# Fitting a Nanobody to 6,7-Dimethyl-8-ribityllumazine Synthase

The target is 6,7-dimethyl-8-ribityllumazine synthase from Gammaproteobacteria, an enzyme of riboflavin biosynthesis. The binder is a nanobody, numbered sequentially along the chain shown.

Target sequence: MSKPNIILVVSMFHETIATSLESSAKKYLKFMINDKYEPKIYHVASEVEIPLACQRIFKKDHPDAIVALGSVIKGETDHYDYVCRMVSQGCMQVSLQANKPIGFGILTTHTKQQALARISEENDKAVETVDTILDFLNKIP

Starting design: EVQLVESGGGLVQAGGSLRLSCVASGITLIRRGMAWYRQPPGNERDWVATIGRSVTNYADSVKGRFTVSRDNAKNTLYLQMNSLEPEDTATYYCWDYNREIWGQGTLVTVSS

The site combines two helical stretches of the target, Ser24 to Ile33 and Val127 to Lys139, with loop residues Met1 to Pro4, Asn34, Glu121 and Glu122. It offers greasy surface (Phe31, Met32, Leu134) beside many acids (Glu121, Glu122, Asp131, Asp135). In the starting model, binder Arg32 and Arg99 pair with target Glu122, binder Glu100 pairs with target Lys27, and CDR2 lies along both helices.

All structures and binding outcomes here are computed from models; none has been tested in the laboratory. Each trial is compared with the best design so far.

## Trial 1: Arg53Tyr

Q: Does Arg53Tyr, in CDR2, bring about stronger binding than that of the best design so far?

A: No, binding is predicted to weaken, so Arg53 stays. Arg53 packs on target Asp135, and its backbone hydrogen-bonds to Asp131. Tyr53 keeps that backbone bond, adds one to Tyr28, and packs on Val127, Glu128 and Asp131. A likely reason for the loss is that tyrosine brings no positive charge to this acidic patch.

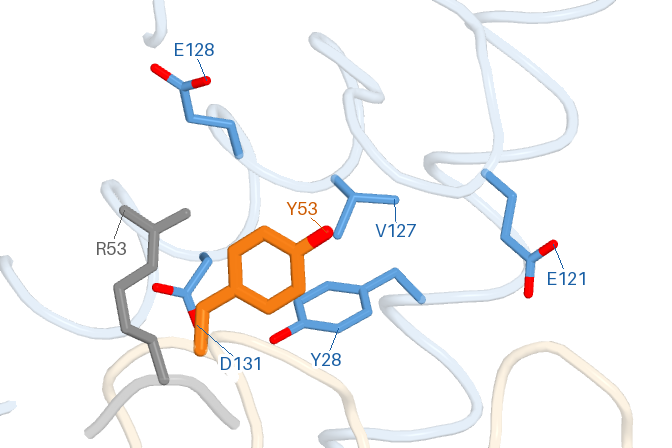
Arg53Tyr with target residues Tyr28, Glu121, Val127, Glu128 and Asp131; the old side chain is gray, the new one orange and the target's residues blue. These views use one predicted model apiece and draw its polar contacts as dashes; the discussion ignores those that don't recur across predictions.

## Trial 2: Ser54Trp and Tyr97Ile

Q: How do Ser54Trp in CDR2 and Tyr97Ile in CDR3, made together, change affinity for the target?

A: They probably lower it, by a large margin, and neither is kept. Ser54 gives up its hydrogen bond to target Asp135, and Trp54 packs on Asp131, Thr132 and Asp135 instead. Tyr97 loses its side-chain hydrogen bond to the backbone of Tyr28, along with packing on Val127. Both positions trade polar contact for greasy bulk, a plausible reason, but the pair cannot be separated here.

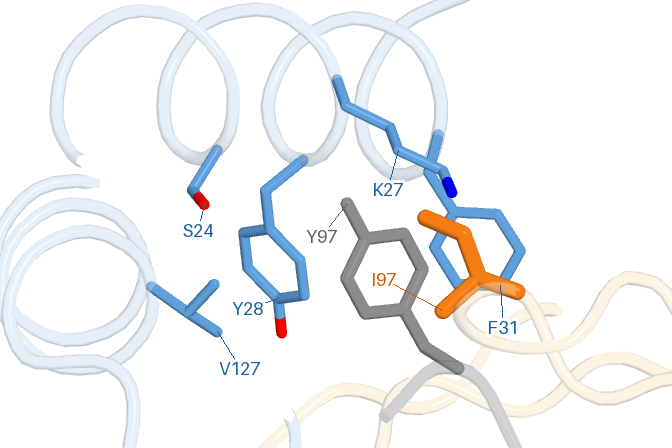
Tyr97Ile with target residues Ser24, Lys27, Tyr28, Phe31 and Val127.

## Trial 3: Ser54Ile

Q: What is the expected binding outcome of Ser54Ile, in CDR2, relative to the best design so far?

A: Likely impaired, and strongly; Ser54 stays. Its hydrogen bond to target Asp135 disappears, and Ile54 packs on Asp131 and Asp135. A greasy side chain against two acids is probably a poor match. Nearby, binder Arg53 also loses its packing on Asp135, and Ala35 its packing on Phe31.

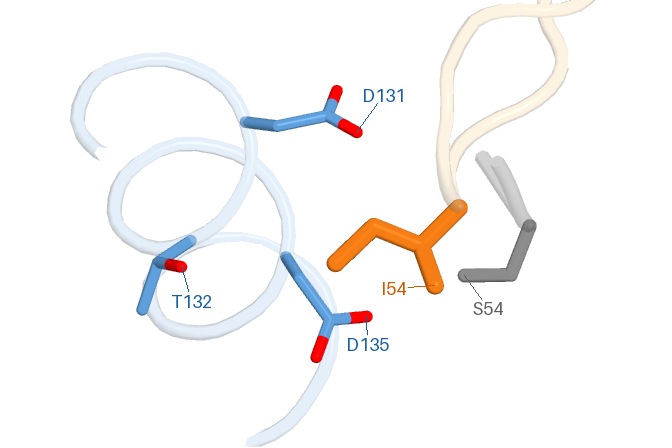
Ser54Ile with target residues Asp131, Thr132 and Asp135.

## Trial 4: Ala35Val

Q: Does Ala35Val, in CDR1, bring about stronger binding than that of the best design so far?

A: No, the prediction is weaker binding, and Ala35 stays. Both alanine and valine pack on target Phe31, so the direct contact survives. The changes lie in CDR2: Thr50 no longer packs on Met32, and Arg53 turns from Asp135 towards Asp131. Perhaps the larger side chain pushes the neighbouring loop out of its preferred place.

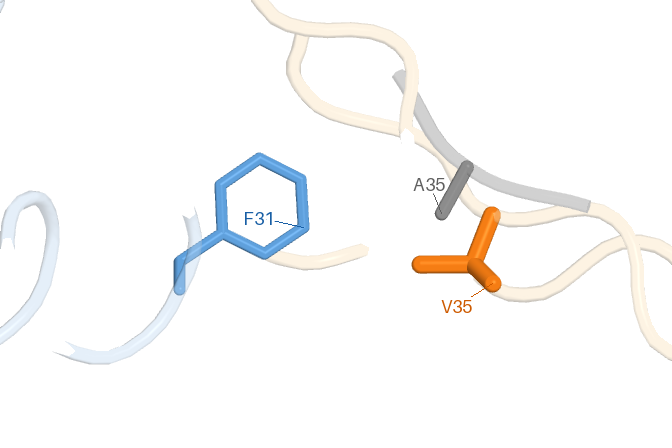
Ala35Val with target residue Phe31.

## Trial 5: Ile51Glu

Q: How does Ile51Glu, in CDR2, change affinity for the target?

A: It probably lowers it greatly, so Ile51 stays. Ile51 only grazes target Met32, and Glu51 has no steady contact at all. So small a change at the interface does not explain so large a predicted loss. One possibility is that a charge is poorly tolerated where the binder had a greasy side chain.

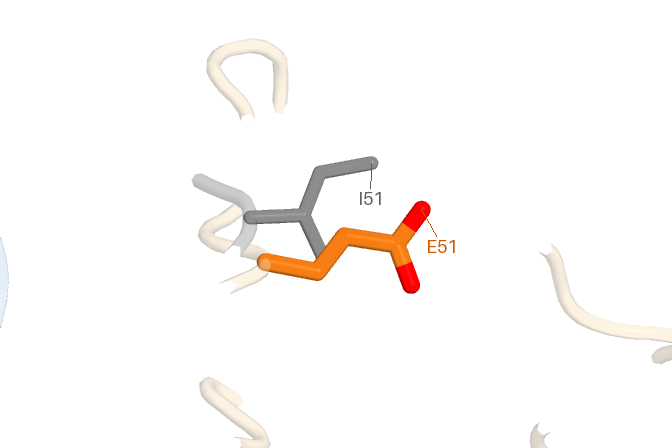
Ile51Glu, with no target residue close enough to be drawn.

## Trial 6: Val55Tyr

Q: What is the expected binding outcome of Val55Tyr, in CDR2, relative to the best design so far?

A: Likely improved, so Tyr55 is carried forward. Val55 packs on target Met32, Leu134 and Asn138. Tyr55 keeps the first two, gives up Asn138, and reaches Met1, Pro4 and Ile33. The larger aromatic ring probably covers more of this greasy surface. Binder Ser54 also gains a backbone hydrogen bond to Asn138 and packing on Lys139.

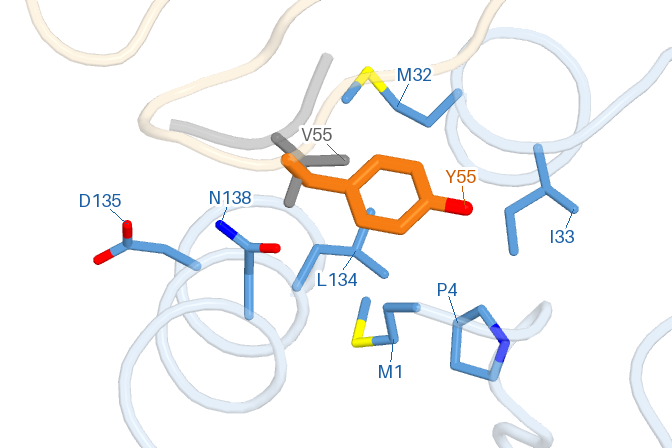
Val55Tyr with target residues Met1, Pro4, Met32, Ile33, Leu134, Asp135 and Asn138.

## Trial 7: Met34Phe and Thr50Gln

Q: Do Met34Phe in CDR1 and Thr50Gln in CDR2, made together, bring about stronger binding than that of the best design so far?

A: No, binding is predicted to weaken, and both originals stay. Residue 34 has only slight contact with target Phe31 either way. Gln50 keeps the packing on Phe31 and Met32 and adds side-chain hydrogen bonds to their backbones. Against that, Ser54 loses its contacts with Asn138 and Lys139, and Asn57 its bond to the Met32 backbone. Those losses may outweigh the gain, though the trial does not show which replacement is responsible.

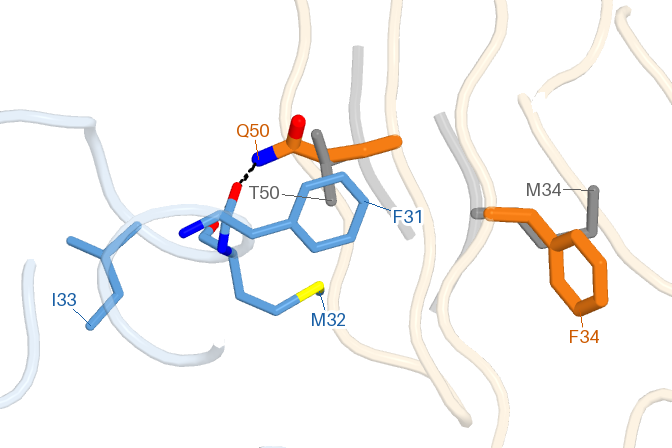
Thr50Gln and Met34Phe with target residues Phe31, Met32 and Ile33.

## Trial 8: Thr50Leu and Tyr97Phe

Q: How do Thr50Leu in CDR2 and Tyr97Phe in CDR3, made together, change affinity for the target?

A: They probably lower it, and neither is kept. Leu50 packs on target Phe31 and Met32 just as Thr50 does. Phe97 keeps all of Tyr97's packing but, lacking the hydroxyl, loses the hydrogen bond to the backbone of Tyr28. That loss may contribute, as may Ser54 losing Asn138 and Lys139; the pair leaves the blame shared.

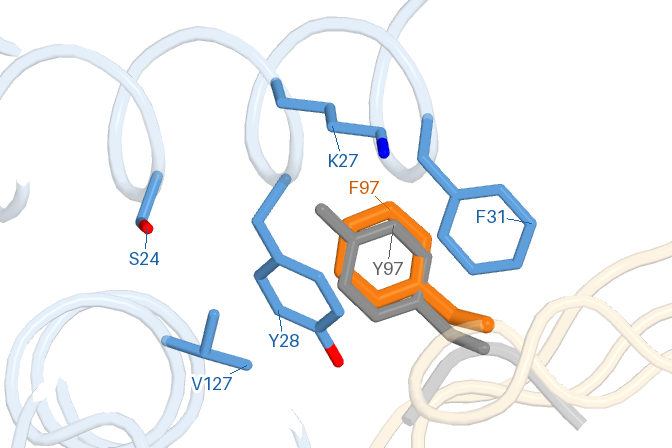
Tyr97Phe with target residues Ser24, Lys27, Tyr28, Phe31 and Val127.

## Trial 9: Gly33Ala

Q: What is the expected binding outcome of Gly33Ala, in CDR1, relative to the best design so far?

A: Likely impaired, so Gly33 stays for now. Gly33 has only light contact with target Tyr28 and Phe31, whereas Ala33 packs on both. More contact would suggest a gain, so the listed contacts do not explain this prediction.

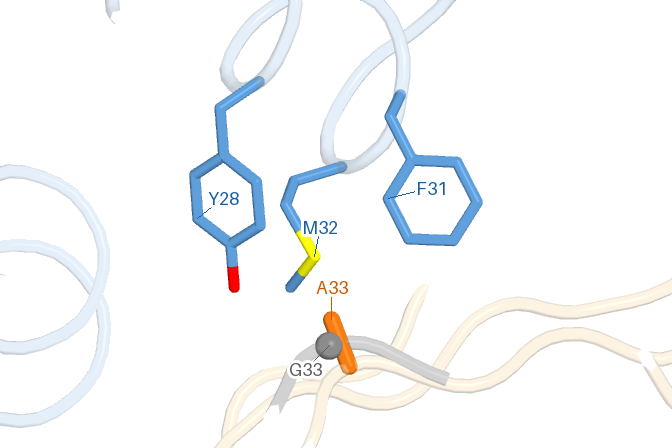
Gly33Ala with target residues Tyr28, Phe31 and Met32.

## Trial 10: Glu100Asn

Q: Does Glu100Asn, in CDR3, bring about stronger binding than that of the best design so far?

A: No; predicted binding matches that of the best design so far, and Glu100 stays. Glu100 pairs with target Lys27 but also sits near Glu121, which carries the same charge. Asn100 makes no steady contact. Losing an attraction and a repulsion together may roughly cancel out.

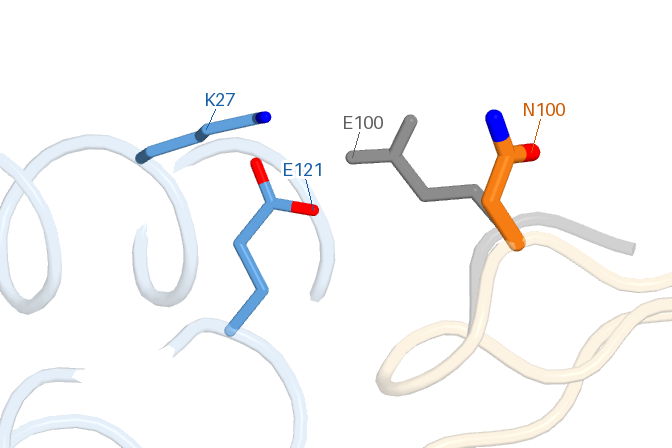
Glu100Asn with target residues Lys27 and Glu121.

## Trial 11: Asn57Phe

Q: How does Asn57Phe, in CDR2, change affinity for the target?

A: It probably raises it, and Phe57 joins Tyr55 in the best design so far. Asn57 hydrogen-bonds to the backbones of target Met32 and Ile33. Phe57 gives up those bonds and packs on Met1, Pro4, Met32 and Ile33, a greasy setting that plausibly suits an aromatic ring. Tyr55 also gains hydrogen bonds to Tyr28 and Asp131.

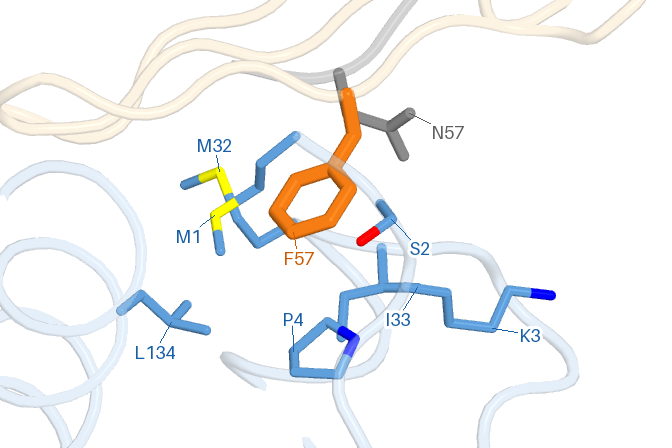
Asn57Phe with target residues Met1, Ser2, Lys3, Pro4, Met32, Ile33 and Leu134.

## Trial 12: Gly52Tyr

Q: What is the expected binding outcome of Gly52Tyr, in CDR2, relative to the best design so far?

A: Likely impaired, and severely; Gly52 stays. Gly52 lies close to target Met32 and Asp131 with little real contact. With Tyr52, modelling gives no placement reliable enough to read contacts from. A bulky ring may simply not fit here.

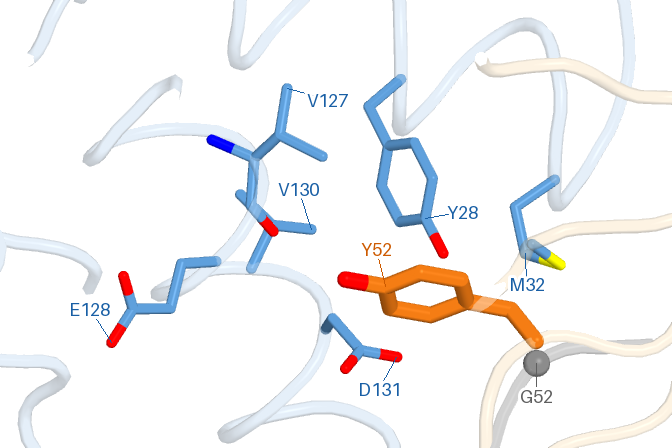
Gly52Tyr with target residues Tyr28, Met32, Val127, Glu128, Val130 and Asp131.

## Trial 13: Arg53Tyr and Phe57Asn

Q: Do Arg53Tyr and Phe57Asn, both in CDR2, bring about stronger binding than that of the best design so far?

A: No, weaker binding is predicted, and both originals stay. Arg53 now has a salt bridge with target Asp131 and a hydrogen bond to Thr132; Tyr53 has neither. Asn57 regains a bond to the Ile33 backbone but loses Phe57's packing on Met1, Pro4, Met32 and Ile33. Lost charge pairing and lost greasy contact may both matter, in unknown shares.

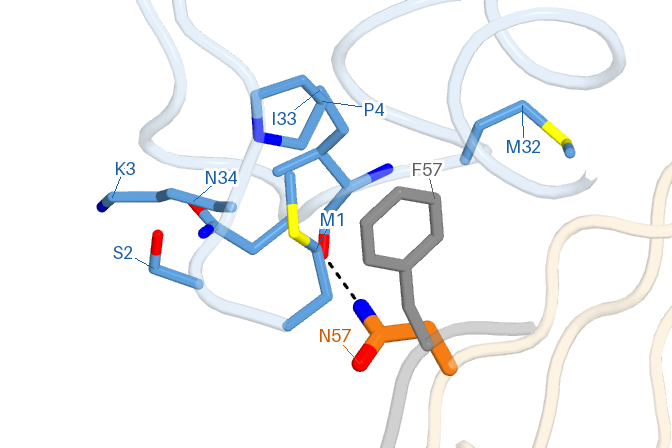
Phe57Asn with target residues Met1, Ser2, Lys3, Pro4, Met32, Ile33 and Asn34.

## Trial 14: Gly33Ala and Glu100Lys

Q: How do Gly33Ala in CDR1 and Glu100Lys in CDR3, made together, change affinity for the target?

A: They probably raise it, and both are carried forward. Ala33 packs on target Tyr28. Lys100 gives up the salt bridge with Lys27 and lies near Glu121, with little contact. Swapping a negative charge for a positive one beside an acid may help. Still, Gly33Ala alone was predicted to be harmful before Phe57 was present, so the credit cannot be assigned.

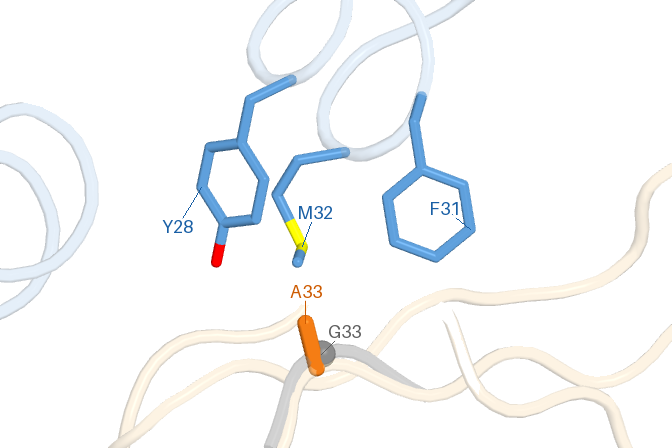
Gly33Ala with target residues Tyr28, Phe31 and Met32.

## Trial 15: Tyr55Phe

Q: What is the expected binding outcome of Tyr55Phe, in CDR2, relative to the best design so far?

A: Likely impaired, so Tyr55 stays. Phe55 keeps the packing on target Met1, Met32, Leu134, Asp135 and Asn138, but loses the hydrogen bonds to Tyr28 and Asp131. Only a hydroxyl is removed, which suggests that it matters. Binder Arg53 also loses its salt bridge with Asp135.

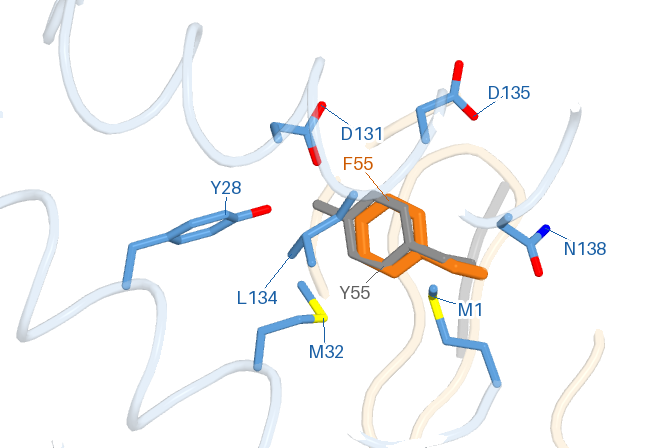
Tyr55Phe with target residues Met1, Tyr28, Met32, Asp131, Leu134, Asp135 and Asn138.

## Trial 16: Asn98Arg

Q: Does Asn98Arg, in CDR3, bring about stronger binding than that of the best design so far?

A: No; predicted binding is about equal, and Asn98 stays. Asn98 lightly touches target Glu121 and Glu122, while Arg98 hydrogen-bonds to the backbone of Glu122. No salt bridge forms, which may be why the added charge brings no clear benefit.

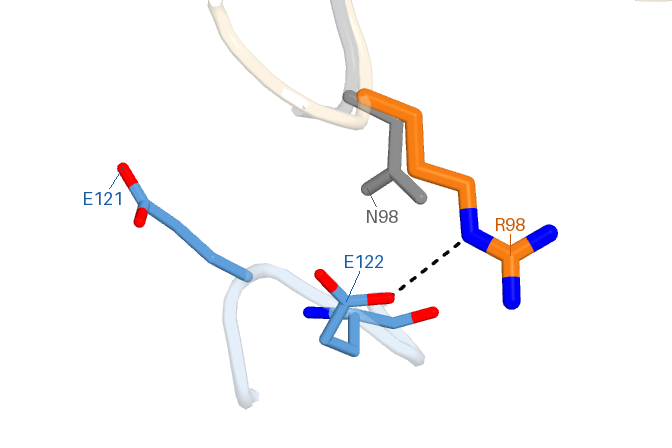
Asn98Arg with target residues Glu121 and Glu122.

## The final design

The overall best carries Val55Tyr, Asn57Phe, Gly33Ala and Glu100Lys, and is predicted to bind far better than the starting design.

Final design: EVQLVESGGGLVQAGGSLRLSCVASGITLIRRAMAWYRQPPGNERDWVATIGRSYTFYADSVKGRFTVSRDNAKNTLYLQMNSLEPEDTATYYCWDYNRKIWGQGTLVTVSS

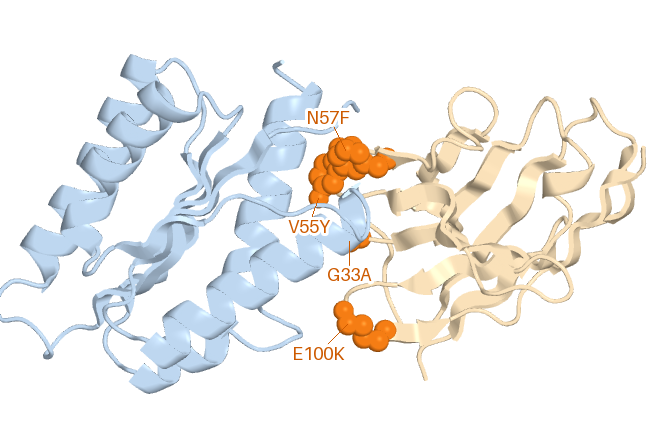
The whole final complex, with the target pale blue, the binder pale orange and the side chains that differ from the start as orange spheres.

## What this target wants from a binder

The predictions favor a CDR2 that is aromatic where the target is greasy and polar or positive where it is acidic. Position 55 wants tyrosine: its ring covers Met1, Met32 and Leu134, and its hydroxyl reaches Tyr28 and Asp131. Position 57 favors phenylalanine against Met1, Pro4, Met32 and Ile33. Position 53 favors arginine, facing Asp131 and Asp135, and position 54 a small polar serine near Asp135 and Asn138.

Around these, the predictions favor keeping Ala35 small, Gly52 free of a bulky side chain and Ile51 uncharged. Thr50 and Tyr97 also look worth keeping, though their replacements were tried only in pairs. In CDR3, Arg99 pairs with Glu122 but was never varied, and position 98 appears tolerant. Alanine at 33 and lysine at 100 are favored together, with their separate shares unresolved.

What to avoid is greasy bulk at position 54 and the loss of positive charge at 53. Added contact alone is no guarantee either: several replacements gained contacts and were still predicted to bind less well.